A minibinder against a methylmalonyl-CoA mutase domain-containing protein

A phenylalanine on a helix, with a glutamate beside it, was the most distinctive residue of this site on a methylmalonyl-CoA mutase domain-containing protein from Actinomycetes. A strand bearing an arginine and a loop bearing a proline completed the surface, which a 68-residue minibinder faced with three strands. All structures and binding outcomes described here were predicted by computation, and none was measured.

Target sequence: MSEFPDLAEKLPSRRAATRPSPRGKLPRVRPAAAFEALRDRSDAHAEHTGARPAVFLATLGSPAAYTARAGFATNLCQAGGLATPTGGGSTAEIAEAFRNADTTIACLCSSDKVYLNRAAAAVTALFEAGATRVLLAGPPEVIDVPGISWHVYAGCDAIEVLTSILDELDGTS

Starting binder sequence: SREELFFRIFMEDLAARQGAELTFRGGMATQDEDDPDLYHVLVVYLDKHGREQYAPAKFRADGTLLPQ

On the starting binder's first strand, Met28 lay against the target's Ala120, Val123, Val145 and Pro146, and Thr30 against its Ala121. On the second, His40 hydrogen-bonded to target Glu128, Leu42 met target Phe127, and Val44 met target Pro146. On the third, Tyr54 rested on the target's Phe127, Arg133 and Gly147 and hydrogen-bonded to its Ser149, while Pro56 covered target Phe127 and Glu128. Each mutant was made from and compared with the best design so far, called the baseline. Mutations always refer to the binder.

The G26S/E52W mutant was more likely to bind than the starting design, by the model, and became the baseline. On the first strand, Ser26 grazed target Pro146, where glycine had made no lasting contact. On the third, Trp52 formed a backbone hydrogen bond to target Arg133, which glutamate had only brushed. Binder Thr30 lost its packing against target Ala121. Either mutation could have supplied the gain.

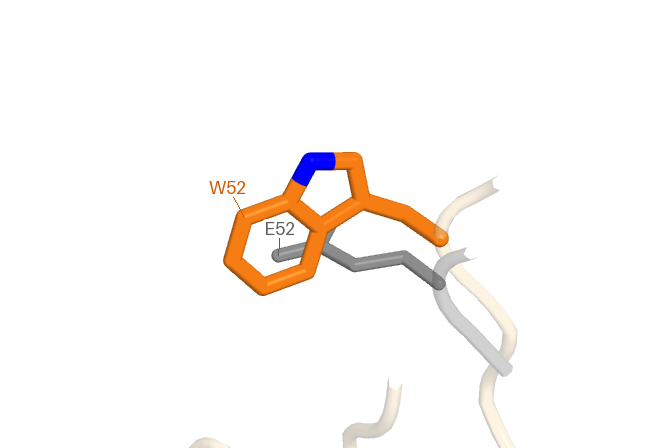
The E52W mutation, with the old side chain gray and the new one orange; target residues, blue in close-ups, are too distant to appear here. Only one of the repeated predictions is pictured each time, with dashes for its possible hydrogen bonds; the discussion ignores those that don't recur across predictions.

S26N/W52Q was superior by the score, and both mutations were carried forward. Asn26 settled against target Pro146 more fully than serine had, and Gln52 kept the backbone hydrogen bond to target Arg133. That bond evidently needed no indole ring. Closer contact with the proline was a plausible source of the improvement, although the two mutations were not separated.

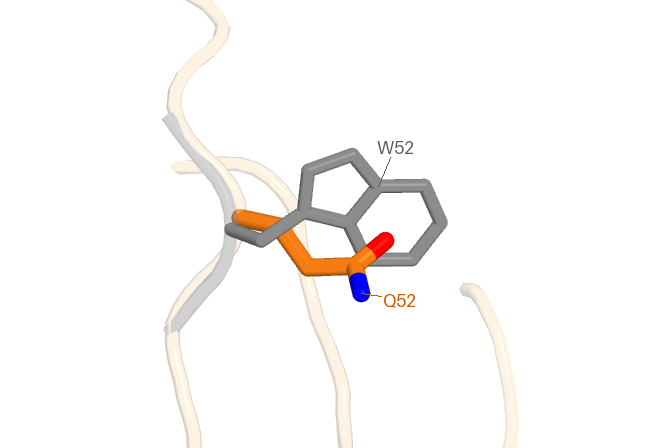
The W52Q mutation, with no target residue near enough to be drawn.

Y54A scored about level with the baseline and was not kept. Alanine still touched target Phe127 but gave up the tyrosine's contacts with the target's Arg133, Gly147 and Ser149, including the hydrogen bond. A side chain could thus reach much of the site while apparently adding little to predicted binding.

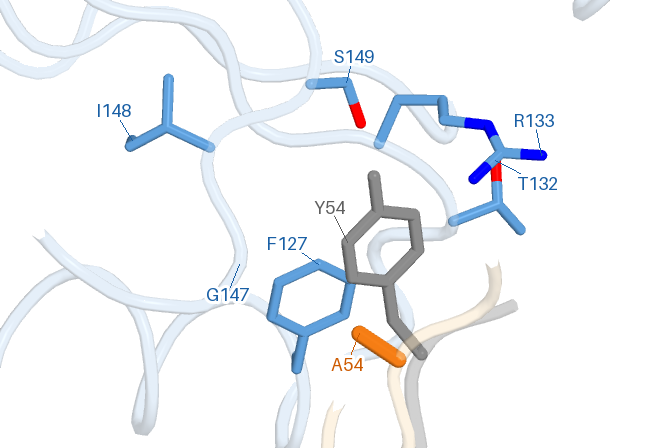
Y54A beside target Phe127, Arg133, Gly147 and Ser149.

By the model, Y54E/P56H was far less likely to bind. The binder could no longer be placed reliably, so its new contacts were unknown. Both original third-strand residues had lain on target Phe127, and Pro56 also on target Glu128. Since loss of the tyrosine alone had been tolerated, the damage probably came from bringing a carboxylate near the aromatic ring, from replacing the compact proline, or from both.

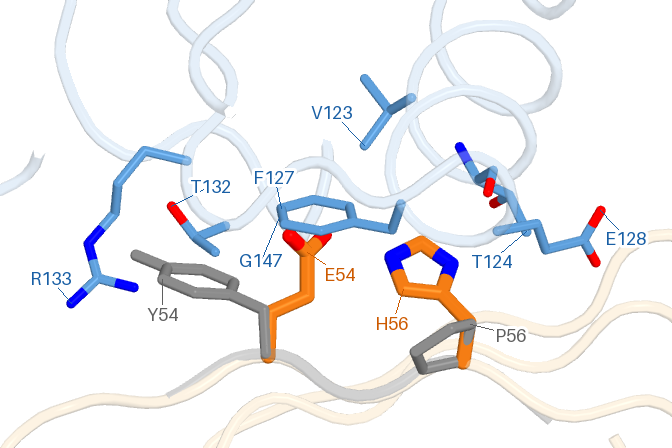
Y54E/P56H laid onto the earlier design's pose, near target Thr124, Phe127, Glu128 and Arg133.

The T30R/V44F mutant was far inferior by the score and gave no trustworthy arrangement of the complex. In the baseline, Thr30 had skimmed the target helix at Ala120, Ala121 and Thr124, and Val44 had rested on target Pro146. Both replacements were much larger, which suggested crowding between the sheet and the target, but neither could be blamed individually.

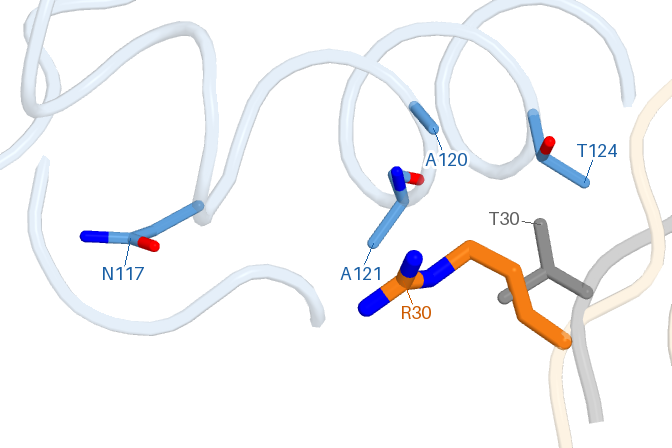
T30R beside target Asn117, Ala120, Ala121 and Thr124.

With Q53D, the binder was about as likely to bind as before, by the model, and the baseline stood. This third-strand glutamine had made only glancing contact with target Arg133, whereas aspartate formed a salt bridge with it. Charged groups must shed some water to pair, and that cost may have cancelled the attraction.

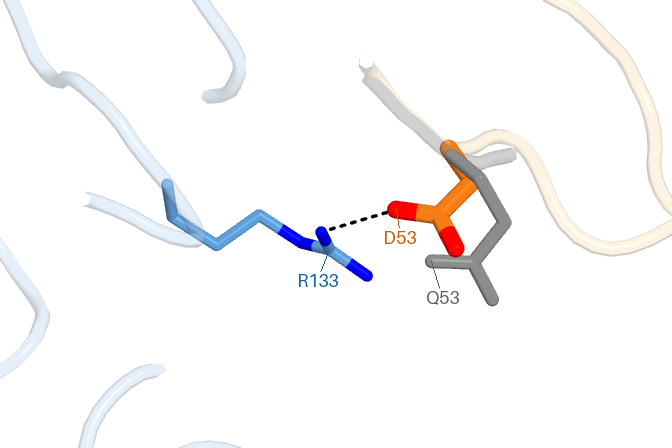
Q53D beside target Arg133.

L42R/Y54T proved far inferior by the score, and the model found no dependable placement for it. Leu42 and Tyr54 had both offered nonpolar surface to target Phe127. Exchanging the leucine for a long, charged arginine seemed the likelier cause, given that alanine had been tolerated at position 54, though a penalty from the threonine could not be excluded.

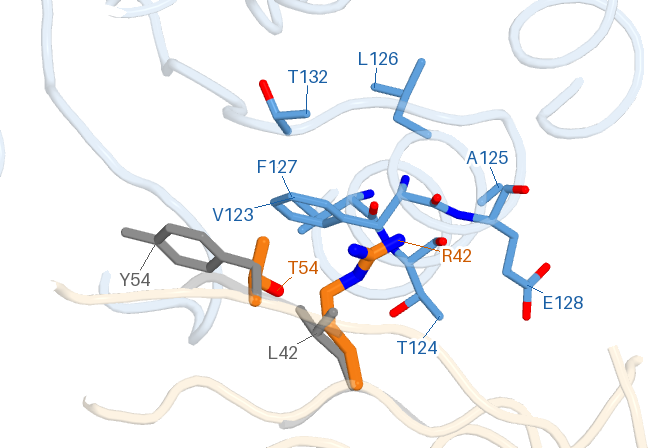
L42R/Y54T laid onto the earlier design's pose, near target Val123, Thr124, Phe127 and Glu128.

The M28L/Q52F mutant was less likely to bind, by the model. Leu28 retained the target's Ala120 and Pro146 but missed Val123 and Val145, which methionine had reached. Phe52 lost the backbone hydrogen bond to target Arg133 and merely brushed that residue, and binder Tyr54 no longer packed against target Ser149. With losses at both mutated positions, the decline could not be assigned to either.

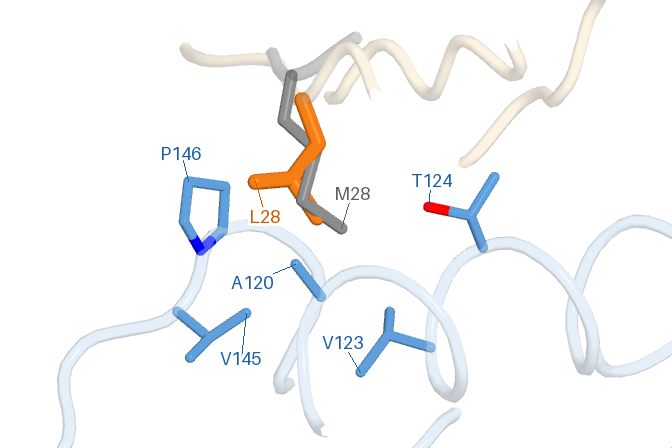
M28L among target Ala120, Val123, Thr124, Val145 and Pro146.

N26D left the score essentially unchanged, and asparagine was retained. Aspartate, nearly identical in shape, lay against target Pro146 just as asparagine had. The position therefore appeared indifferent to a negative charge.

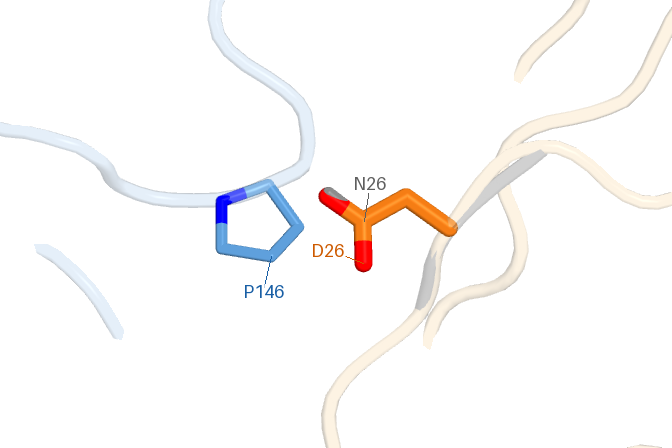
N26D beside target Pro146.

N26M was inferior by the score. Methionine also lay against target Pro146, and the only contact lost was the packing of binder Tyr54 against target Ser149, so the contacts offered little explanation. Taken with the aspartate result, this suggested that a short polar side chain suited position 26 better than a long, flexible, nonpolar one.

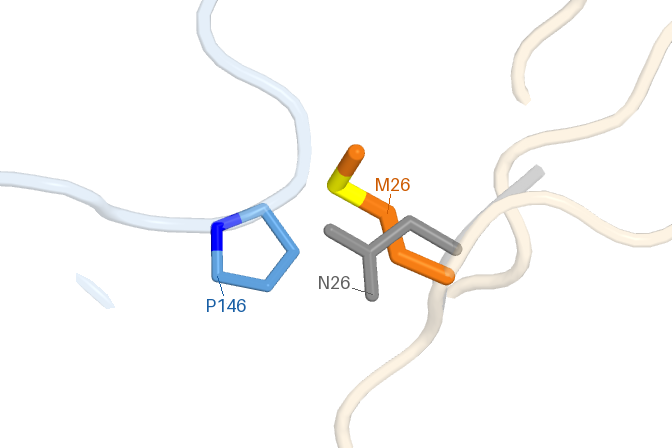
N26M beside target Pro146.

L42P made the binder far less likely to bind, by the model, and left its position on the target uncertain. The mutation removed the leucine that had met target Phe127. Proline also lacks the amide hydrogen used in strand pairing and restricts the backbone, so damage to the second strand may have mattered as much as the missing side chain.

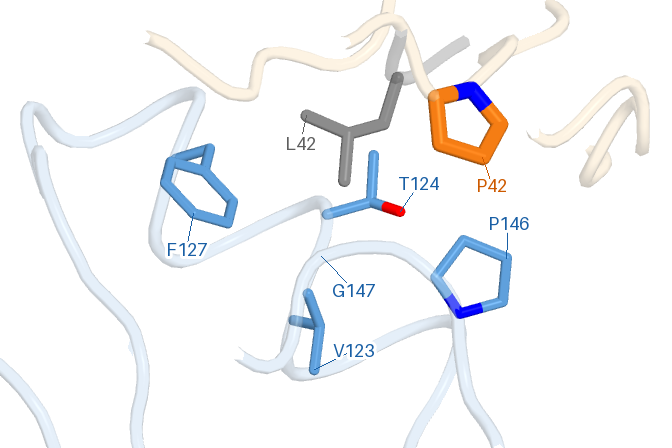
L42P laid onto the earlier design's pose, near target Val123, Thr124, Phe127 and Pro146.

The M28S mutant was superior by the score and became the baseline. Serine kept only target Pro146, giving up the methionine's contacts with the target's Ala120, Val123 and Val145. Elsewhere, binder Thr30 now packed against target Ala120 and Leu42 against target Thr124. Tyr54 gained a hydrogen bond to target Arg133 and kept the one to target Ser149, though it lost its packing there. The smaller residue may have let the sheet settle closer to the helix, so that its neighbours gained more than it surrendered.

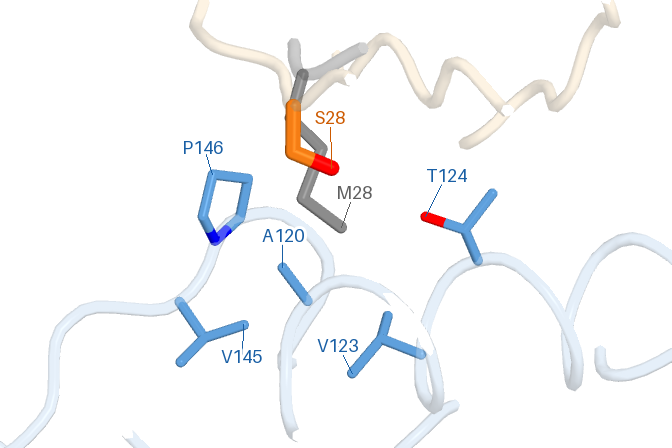
M28S among target Ala120, Val123, Thr124, Val145 and Pro146.

Against this baseline, S28I/Y54A was less likely to bind, by the model. Ile28 reached target Ala120 as well as Pro146, while Ala54 held only target Phe127. Binder Val44 gained contact with target Pro146, and Gln52 a backbone hydrogen bond to target Arg133, but Thr30 and Leu42 lost their packing along the target helix at Ala120, Ala121 and Thr124. This fitted the idea that bulk at position 28 propped the sheet away from the helix. The tyrosine, however, might also have mattered more once Ser28 was present.

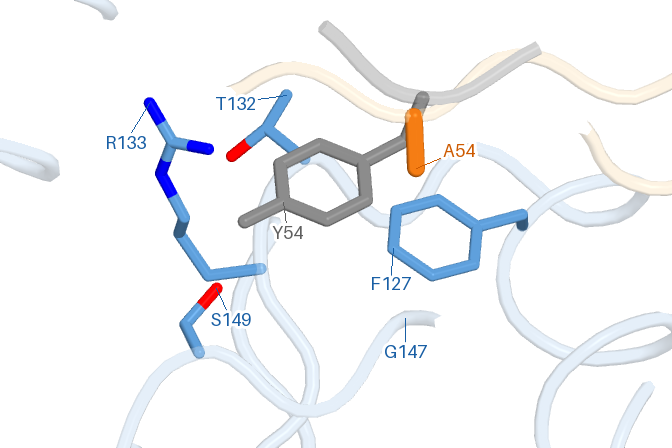
Y54A beside target Phe127, Thr132, Arg133, Gly147 and Ser149.

By the score, G27N was inferior to the baseline. Glycine and asparagine alike only grazed target Pro146 from the first strand, but binder Tyr54 lost its hydrogen bond to target Arg133. The effect was presumably indirect, perhaps because glycine allowed a backbone shape that helped seat the sheet.

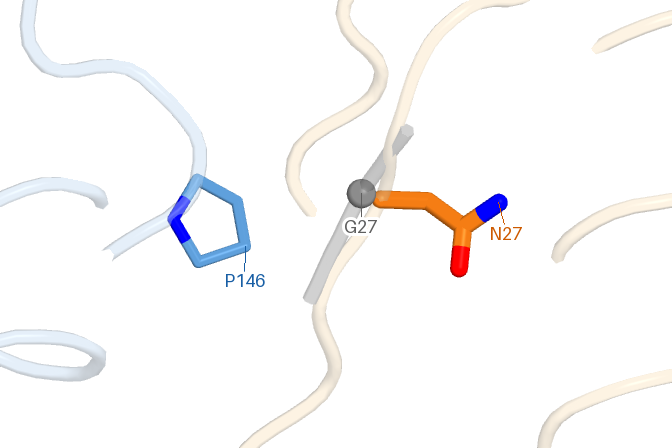
G27N beside target Pro146.

The Y54R mutant was about as likely to bind as the baseline, by the model, and was not adopted. Arginine lay along the target's Phe127, Gly147 and Ser149, hydrogen-bonding to Ser149 and to the backbone of Gly147. It also put a positive charge near target Arg133, to which tyrosine had hydrogen-bonded. Binder Val44 gained contact with target Pro146 as Ser28 lost it. These gains and costs seemed to balance.

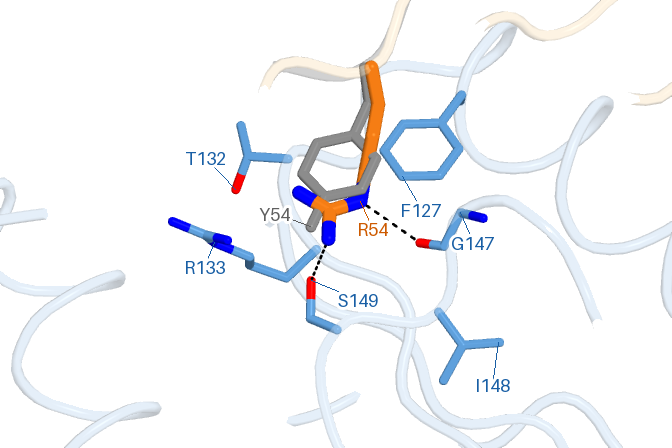
Y54R beside target Phe127, Arg133, Gly147 and Ser149.

The best design overall was the baseline established by M28S, which differed from the start by G26N/M28S/E52Q. It was far superior to the starting design by the score, and its interface was predicted with confidence.

Final binder sequence: SREELFFRIFMEDLAARQGAELTFRNGSATQDEDDPDLYHVLVVYLDKHGRQQYAPAKFRADGTLLPQ

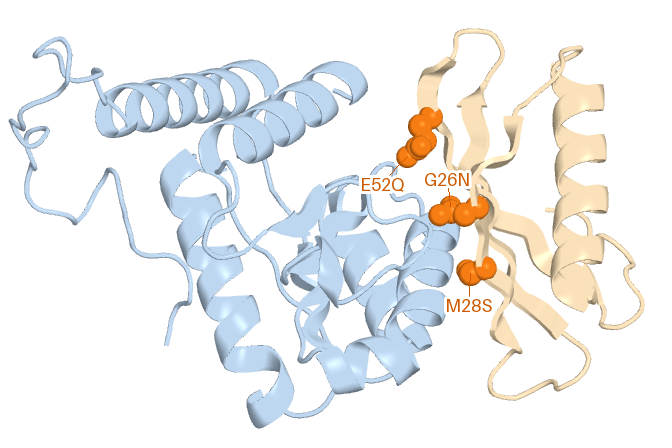
The whole final complex, with the target pale blue, the binder pale orange and the side chains that differ from the start shown as orange spheres.

For this target, the predictions favored a sheet that met the target's Phe127 with nonpolar side chains, Leu42 and Pro56, and its Glu128 with a hydrogen-bonding partner, His40, although the histidine was never varied. Along the binder's first strand they favored small residues: asparagine or aspartate at 26 and serine at 28 against target Pro146, glycine at 27, and threonine at 30 against the helix. Glutamine served at 52. Tyrosine at 54 linked the target's helix, strand and loop, yet alanine and arginine each did about as well when tried alone, and a salt bridge from position 53 brought no benefit. The predictions disfavored methionine at 26 or 28, asparagine at 27 and, most strongly among single mutations, proline at 42. They also weighed heavily against the paired mutations that brought charge beside target Phe127 or added bulk at binder positions 30 and 44.